Edits to an antibody Fv modelled against a gammaproteobacterial GRAM domain-containing protein

The target was a GRAM domain-containing protein from Gammaproteobacteria.

Target sequence: MESQTIKSTVAAVQNGVARADGKLSLTVSDLSFVPYNTQLGLGPYSIPRGEITKVEKCLGKGGGIMPVTRDALRITLDGGKQFEFILANPEDWLALLTA

Starting Fv, with VH and VL each numbered sequentially: VH: QVQLVQSGAEVKKPGSSVKVSCKASGGTLYRSAVSWVRQAPGQGLEWMGWILLLADFPNYAQKFQGRVIITADESSNTAYMELNSLKSEDTAVYYCAKRRDFDKDEVTIGDTGENIIWGQGTMVTVSS VL: DIVLTQTPLSLPVSLGDQASISCRSSQSIDNSKGRRWLHWYLQKPGQSPKLLIYKVSDRASGVPDRFSGSGSGTDFTLKISRVEAEDLGVYFCSQRSLQGRQTFGAGTKLELK

A model of the two together, with the target as the first chain:
Amino acid sequence: MESQTIKSTVAAVQNGVARADGKLSLTVSDLSFVPYNTQLGLGPYSIPRGEITKVEKCLGKGGGIMPVTRDALRITLDGGKQFEFILANPEDWLALLTA
Amino acid sequence: QVQLVQSGAEVKKPGSSVKVSCKASGGTLYRSAVSWVRQAPGQGLEWMGWILLLADFPNYAQKFQGRVIITADESSNTAYMELNSLKSEDTAVYYCAKRRDFDKDEVTIGDTGENIIWGQGTMVTVSS
Amino acid sequence: DIVLTQTPLSLPVSLGDQASISCRSSQSIDNSKGRRWLHWYLQKPGQSPKLLIYKVSDRASGVPDRFSGSGSGTDFTLKISRVEAEDLGVYFCSQRSLQGRQTFGAGTKLELK
């Protein structure tokens, strides 16, 4: 019941120069990222929604340096840990995560 | 700037259903969560549930699970609350409500507060 | 769902009195990341509720400093240092869970003796 998916999308997680394509899914309690290629060392991630302190639009980057898209979000947790996801419709996902 | 306008008062018999509408103007509900809250005469507020329109994802208070259906029509910018199997205890003013929209570029959780825009309320009277 | 229990349900006062209203939750609202979800509302007759205090202790815009909120865990308090006529009405505590689910206390009617 509490694990029901609210929405999911194809996304990429970015961390410096590293990127992994995968599926980003939202439930009432968690934001989860599952990479398509489990050998890449990026994810899976399970982010408790209660630990999210900030959600903001950011740039998706090629090689970790040059912006290649504006369709990305940065999610900041308590303690300052951050995750960045490249995804379609970032305004929709910002609304979902802050609802 | 956003205003929520609800459908008019209704008188219902026990066992029937009611569906209250909540139409927004001055902004879209698409990226909003719309809540339904009721207040029986002389009583406190009861949260009934909400819907997150862009995901078409309703969530219901435990007390109303199984009796309430919350829906929305994005094209008409309208949310709905249907309450089934009405009893005299369901006599109340029913409100739709939403939190004020945020900056779409950045939101700090907790800064949102509970700045709420309320509909005018819909009186539903259940009597035999 | 979290149950909020307010006491008292009725609080008769004279103008100028201090007033204190308690809200107790059935579960701790206070998690390791702080208490961002316990709020207080004032509803005057014929009006919708208006936000008074959010995140336990932060006053909403335009709310006078005679209103203060405090508490943690399961116990929360709203205080009014000197009651004025415009303060009369019904006070509700409210919480929103991590999943967006909301509950309200039953209300405390602040009224003249």

All structures were models, and every effect on binding was predicted from them rather than measured.

(1) The mutant combining VH K104S, VH E114Q and VL L98V ranked about level with the starting design, which remained the running best. In CDR-H3, VH K104 had rested against target E91, whereas serine only grazed target L94. VH 114 made no stable contact as either residue. In CDR-L3, VL 98 exchanged target G50 for neighbouring R49, and VH R99 lost its hydrogen bond to the backbone of target A99. These contacts may have mattered little, or their effects may have cancelled.

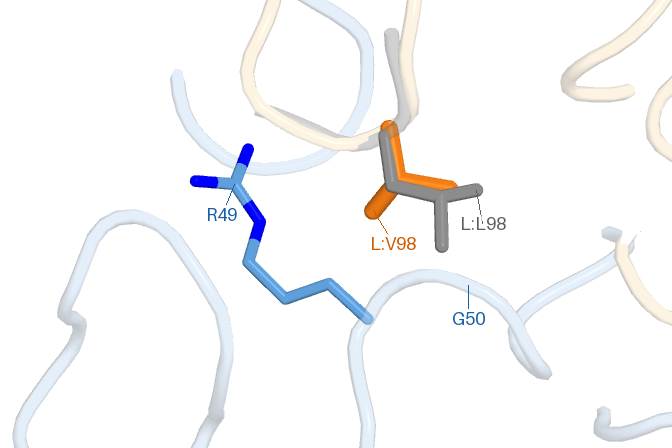
VL L98V beside target R49 and G50, with the old side chain gray, the new one orange and target residues blue. Here and below, any dashes link polar atoms that lie close in one sampled model; a bond that most other predictions lack is treated as absent in the text.

(2) With VH Y30F and VH L52F, predicted affinity fell, and neither edit was kept. Removing the hydroxyl from VH Y30 in CDR-H1 abolished its hydrogen bond to target D92 and left only marginal contact. In CDR-H2, VH F52 added target A95 to the L96 and A99 that leucine had covered, but VH V107 lost contact with target L94. The larger ring may have fitted poorly against this helix, although the two edits were not separated.

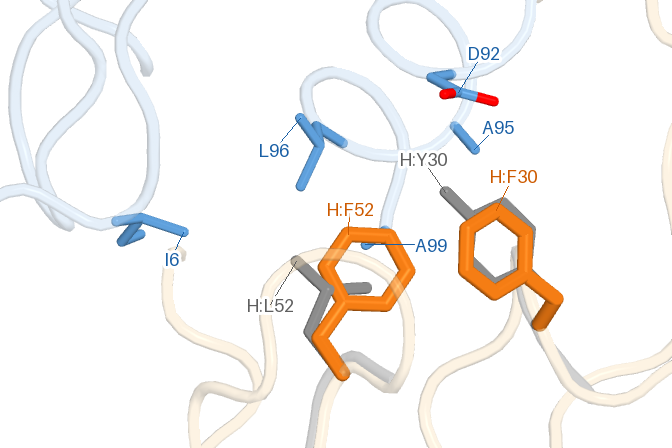
VH L52F and VH Y30F near target I6, D92, A95, L96 and A99.

(3) VH F57V together with VH I109S was predicted to bind far more weakly and was discarded. VH F57 in CDR-H2 had lain across target Q4, I6 and V28, and valine held none of them. In CDR-H3, VH S109 retained the main-chain hydrogen bond and contact with target T53 but gave up isoleucine's contacts with target I52 and T98. The salt bridge from VH D105 to target K57 also disappeared. Both edits removed nonpolar surface, which probably contributed to the decline.

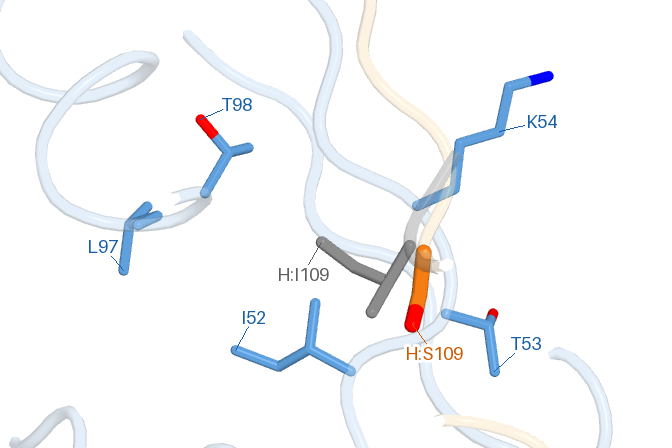
VH I109S among target I52, T53, K54, L97 and T98.

(4) The CDR-H3 pair VH R99S and VH D105P underperformed in silico, leaving the running best unchanged. VH R99 had hydrogen-bonded to the backbone of target T98 and A99, which the short serine did not reach. VH P105 still touched target K57, but proline has neither an amide hydrogen nor a charge, and both the main-chain hydrogen bond and the salt bridge were lost. VH E106 also separated from target K54. New contacts from VH F102 to target A95 and A99, and a salt bridge from VL K33 to target D78, apparently did not compensate.

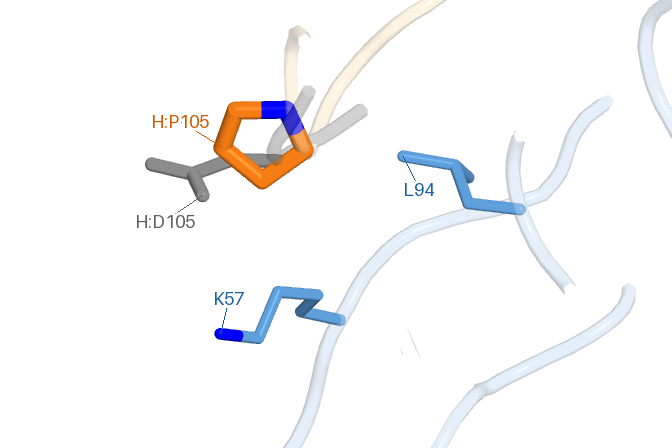
VH D105P with target K57 and L94.

(5) VH R31N, VL K33R and VL L98P were jointly computed to be unfavorable and were dropped. VH R31 in CDR-H1 had formed a salt bridge with target D92 and lain against E91 and A95, while the shorter, neutral asparagine merely brushed D92 and A95. In CDR-L1, VL R33 gained a salt bridge to target D78 but left E51. VL P98 preserved the contact with target G50, and VH R99 lost its bond to the target A99 backbone. One plausible reading was that the charge pair at D92 was worth more than the new one.

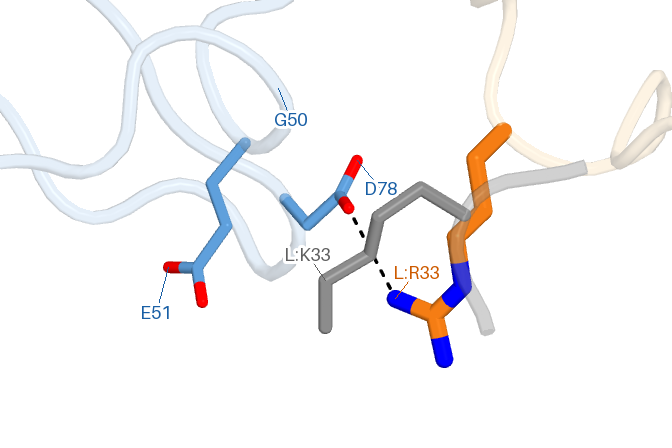
VL K33R near target G50, E51 and D78.

(6) The mutant carrying VH Y30R, VH F57L and VL R36S ranked worse, so the starting design again stood. VH R30 replaced tyrosine's hydrogen bond and packing at target D92 with a salt bridge. VH L57 kept target I6 but no longer reached Q4 or V28. VL 36 in CDR-L1 lost a faint contact with target G50, and the bond from VH R99 to target A99 was again absent. Taken with mutant 3, this suggested that smaller aliphatic residues could not cover the patch occupied by VH F57.

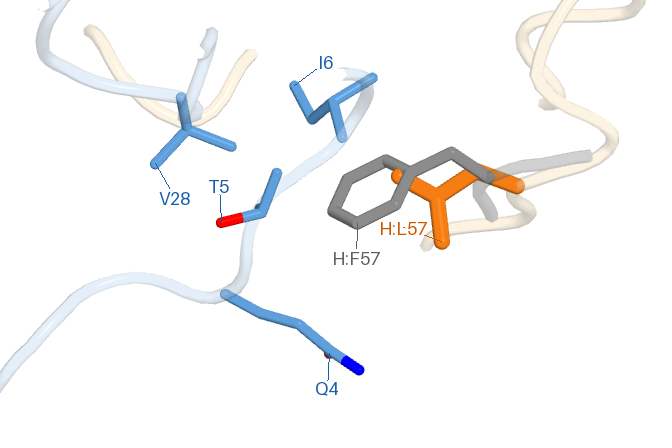
VH F57L facing target Q4, T5, I6 and V28.

(7) VH L52V, VH T112Y and VH I116A together were predicted to bind more tightly and gave the new running best. VH V52 barely reached target L96, where leucine had packed against both L96 and A99. The CDR-H3 positions VH 112 and 116 had no stable target contact before or after. Elsewhere, VH R99 exchanged its hydrogen bond to the target A99 backbone for bonds to the A95 backbone and to T98. VH F102 gained target L94, and VH D105 lost its salt bridge. The edited residues' own contacts did not explain the gain, which may have come from CDR-H3 settling differently against the helix.

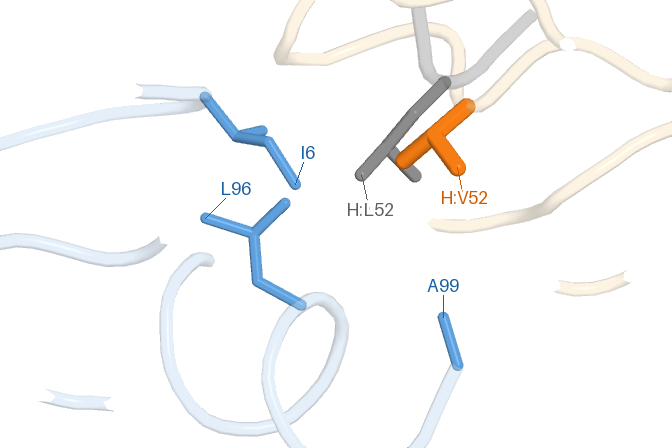
VH L52V beside target I6, L96 and A99.

(8) Adding VH F102I and VL L98V raised predicted affinity, and both were carried forward. In CDR-H3, VH I102 kept target A95 but relinquished the L94 contact made by phenylalanine. VL V98 sat against target G50, whereas leucine had by then only skimmed V28 and G50. Compact branched side chains may have suited these small target residues. However, VL L98V had also appeared in mutant 1 without a net benefit, and neither edit could be credited alone.

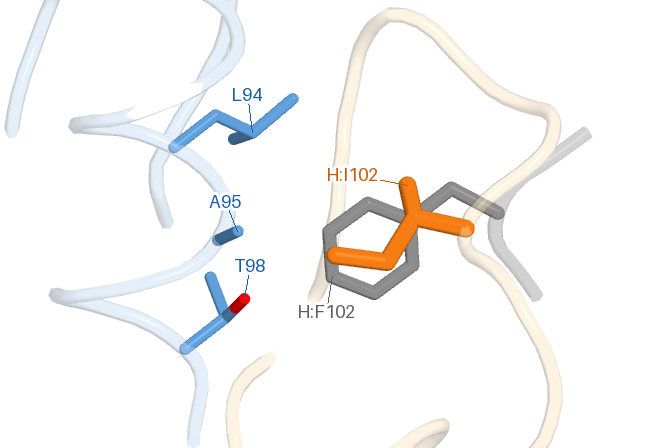
VH F102I near target L94, A95 and T98.

(9) The single edit VH T108W outperformed the running best in silico and replaced it. Threonine at this CDR-H3 position had scarcely touched target T53 and K54, whereas tryptophan packed against K54. Lysine offers a long hydrocarbon stem beneath its charge, and covering it with a nonpolar side chain was a plausible source of the gain.

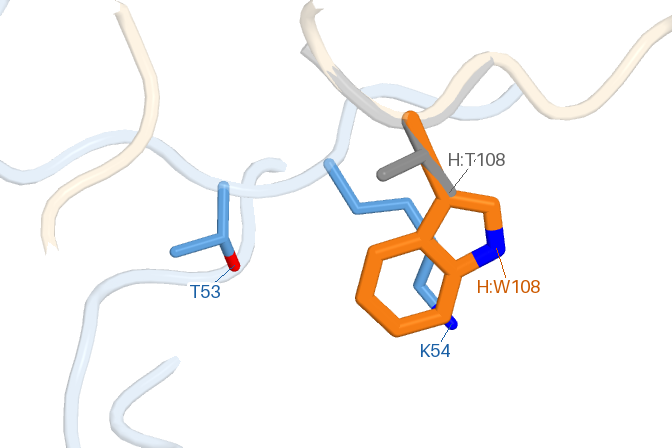
VH T108W alongside target T53 and K54.

(10) With VH V107Y and VH W108Q, predicted affinity fell sharply, and the running best was retained. VH Y107 preserved the main-chain hydrogen bond to target V55 and the contact with L94, but lost valine's contact with T98. VH Q108 still lay on target K54, though with a polar amide in place of the ring. VH I102 gained target L94 and VH Y112 gained target T98, while VL V98 left target G50. Tyrosine may have been too large for the space between the target's strand and helix, and glutamine may have added to the cost.

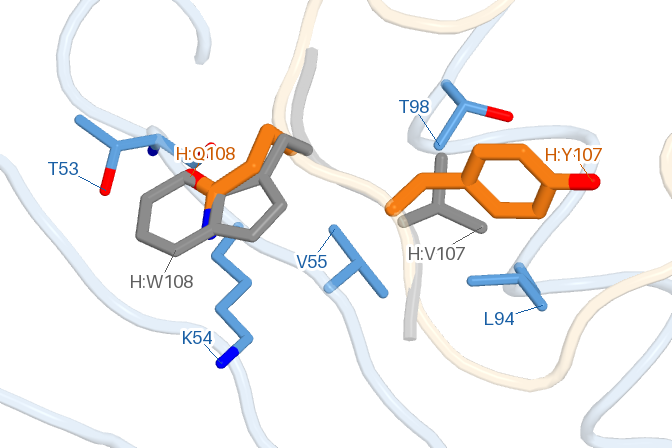
VH V107Y and VH W108Q with target T53, K54, V55, L94 and T98.

(11) VH R99L combined with VH E106H ranked far worse and was not adopted. Leucine, which has no side-chain hydrogen-bond donor, lost all of the contacts that VH R99 had made with target A95, T98 and A99. VH H106 stayed against target K54 and E56, removing the like-charge approach to E56 but also the salt bridge to K54. VH D105 no longer packed on target K57, and VL V98 left target G50, while VH I102 and VL Q99 picked up target L94 and V28, respectively. As in mutant 4, the polar contacts of VH R99 and E106 vanished together, so either loss could have been responsible.

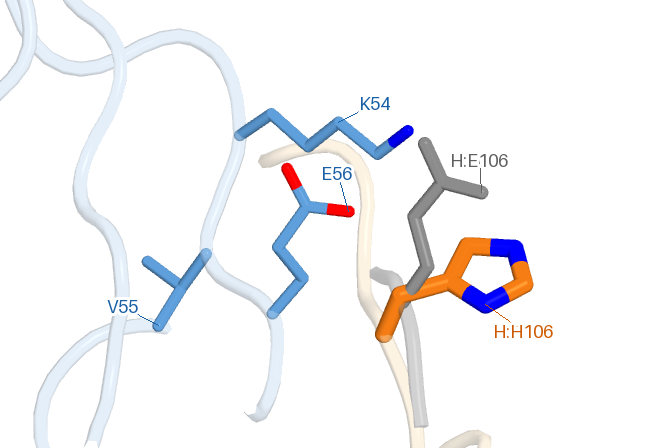
VH E106H next to target K54, V55 and E56.

(12) The mutant with VH I102Y, VL Q99L and VL Q102W was predicted to bind more weakly and was set aside. VH Y102 kept target A95, added L94 and hydrogen-bonded to the E91 backbone. In CDR-L3, VL 99 went from brushing target V28 to packing on R49 and A99, with a main-chain bond to A99, while VL 102 remained out of contact. VL G34 and R35 gained hydrogen bonds to the backbone of target G50 and I52, respectively, and VH W108 reached target T53. Against this, VH W50 lost target A99, VH R99 lost its bond to target A95, and VL V98 lost target G50. The new contacts may have come at the expense of better ones, but the pattern did not clearly explain the result.

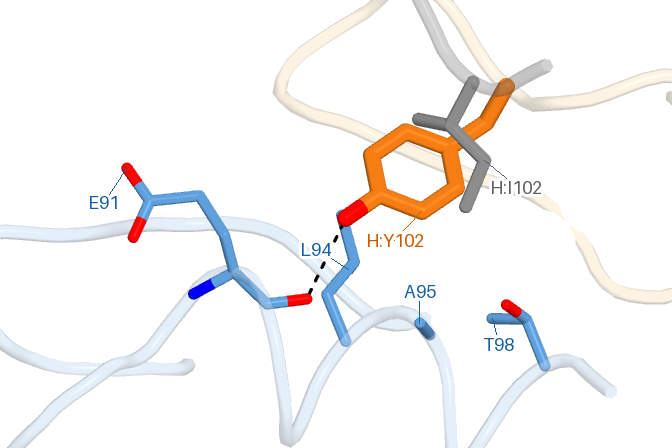
VH I102Y near target E91, L94, A95 and T98.

(13) VH L54I with VH W108V left predicted affinity essentially unchanged, and the running best stayed in place. In CDR-H2, VH I54 kept target K7 and D92 but lost L96. VH V108 packed on target K54, as tryptophan had. VL Q99 gained target V28, and the VH D105 salt bridge, present in the running best, was lost. Unless the edits offset each other, VH 108 seemed to need a nonpolar side chain but not necessarily an aromatic one.

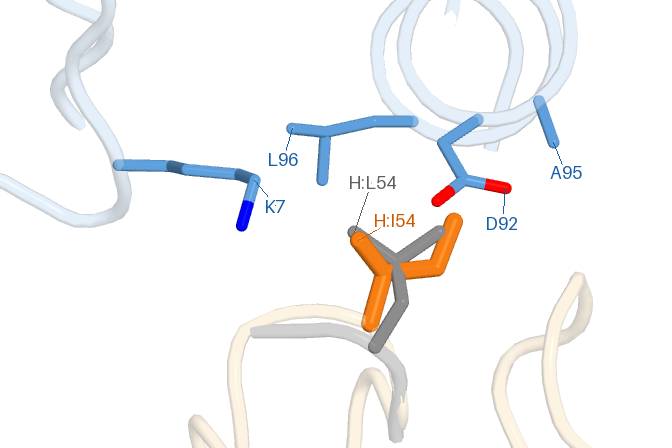
VH L54I among target K7, D92, A95 and L96.

(14) VH W108Q and VH I109Y were together computed to be unfavorable and were not carried forward. VH Q108 again maintained contact with target K54. VH Y109 only grazed target T98 and A99, giving up isoleucine's packing on I52, T53 and T98 along with the main-chain hydrogen bond to T53. VL V98 also left target G50. Serine had preserved that bond in mutant 3, so the ring probably displaced this end of the loop, although glutamine's share of the decline remained unknown.

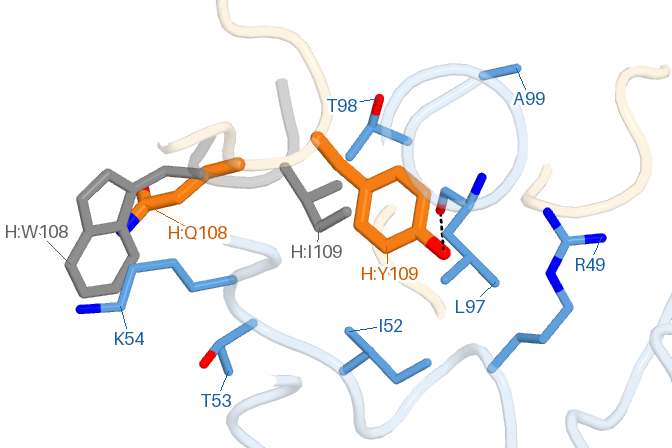
VH I109Y and VH W108Q with target R49, I52, T53, K54, L97, T98 and A99.

(15) The conservative pair VH Y30F and VH D105E was computed to be roughly neutral and did not displace the running best. VH F30 again lost the hydrogen bond and most of its contact with target D92. VH E105 reproduced aspartate's main-chain bond, packing and salt bridge with target K57. The tyrosine hydroxyl thus appeared dispensable here, which pointed tentatively to VH L52F as the costlier edit in mutant 2.

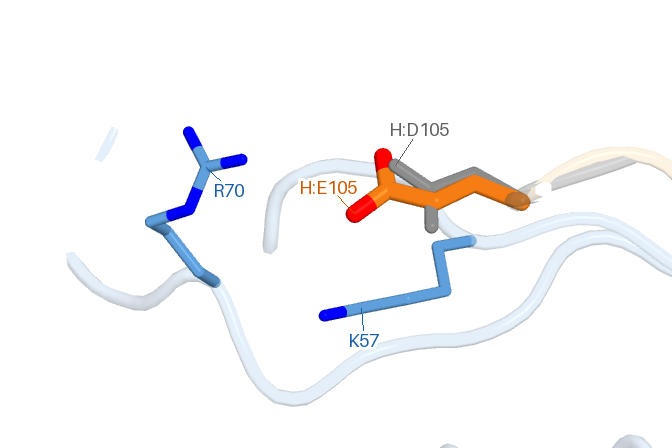
VH D105E near target K57 and R70.

(16) The combination of VH A55F, VH E106L and VH V107G underperformed by a wide margin in silico and was rejected. In CDR-H2, VH 55 moved from target I6 to L96, while nearby VH L54 lost target K7 and VH F57 lost target V28. VH L106 stayed against target K54 and E56 but could not form the salt bridge. VH G107 kept the main-chain bond to target V55 but had no side chain to pack on L94 and T98. VH R31, K104 and D105 drew closer to target E91, forming a salt bridge, a packing contact and a like-charge pairing, respectively, and VL V98 left target G50. With mutant 10, this suggested that backbone pairing at VH 107 was insufficient without a well-fitting side chain.

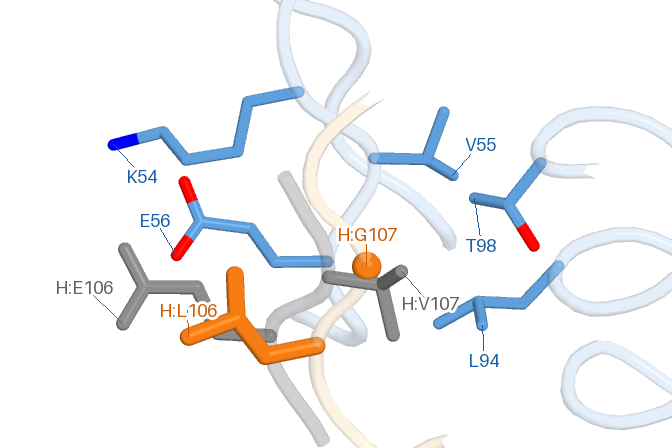
VH V107G and VH E106L with target K54, V55, E56, L94 and T98.

The best design overall was mutant 9, which carried VH L52V, F102I, T108W, T112Y and I116A, together with VL L98V. It ranked far better than the starting design, and its interface was predicted with confidence.

Final Fv: VH: QVQLVQSGAEVKKPGSSVKVSCKASGGTLYRSAVSWVRQAPGQGLEWMGWIVLLADFPNYAQKFQGRVIITADESSNTAYMELNSLKSEDTAVYYCAKRRDIDKDEVWIGDYGENAIWGQGTMVTVSS VL: DIVLTQTPLSLPVSLGDQASISCRSSQSIDNSKGRRWLHWYLQKPGQSPKLLIYKVSDRASGVPDRFSGSGSGTDFTLKISRVEAEDLGVYFCSQRSVQGRQTFGAGTKLELK

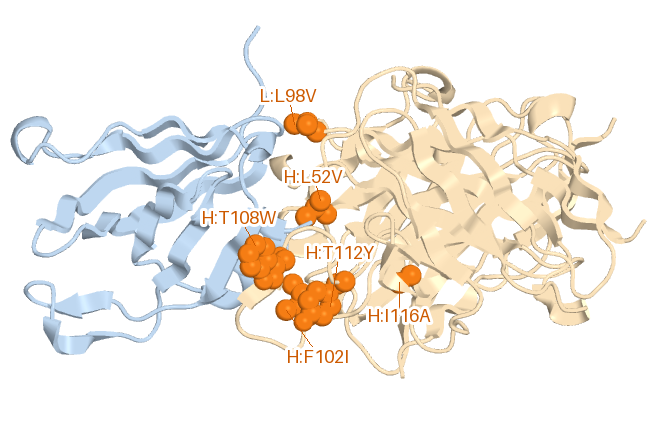
The whole final complex, with the target pale blue, the Fv pale orange and the side chains that differ from the start shown as orange spheres.

The predictions favored a binder that paired CDR-H3 with the target strand from T53 to K57 while covering the helix from E91 to T98, although most edits were assessed only in combination. Along the strand, VH 105, 107 and 109 supplied main-chain hydrogen bonds to target K57, V55 and T53. The preferred side chains were either acid at VH 105 for target K57, glutamate at VH 106 and a nonpolar residue at VH 108 for target K54, and branched aliphatic residues at VH 107 and 109 for target L94, T98 and I52. On the helix, the models favored arginine at VH 31 for target D92 and at VH 99 for the backbone around target A95 and T98. Phenylalanine at VH 57 best covered target Q4, I6 and V28, and compact residues at VH 52, VH 102 and VL 98 accompanied predicted gains. VH 30 and 54 appeared to tolerate conservative edits. The predictions argued against proline at VH 105, tyrosine or very small residues at VH 107 and 109, shrinking VH 57, added bulk at VH 52 or 55, and removing the charge from VH 31, 99 or 106.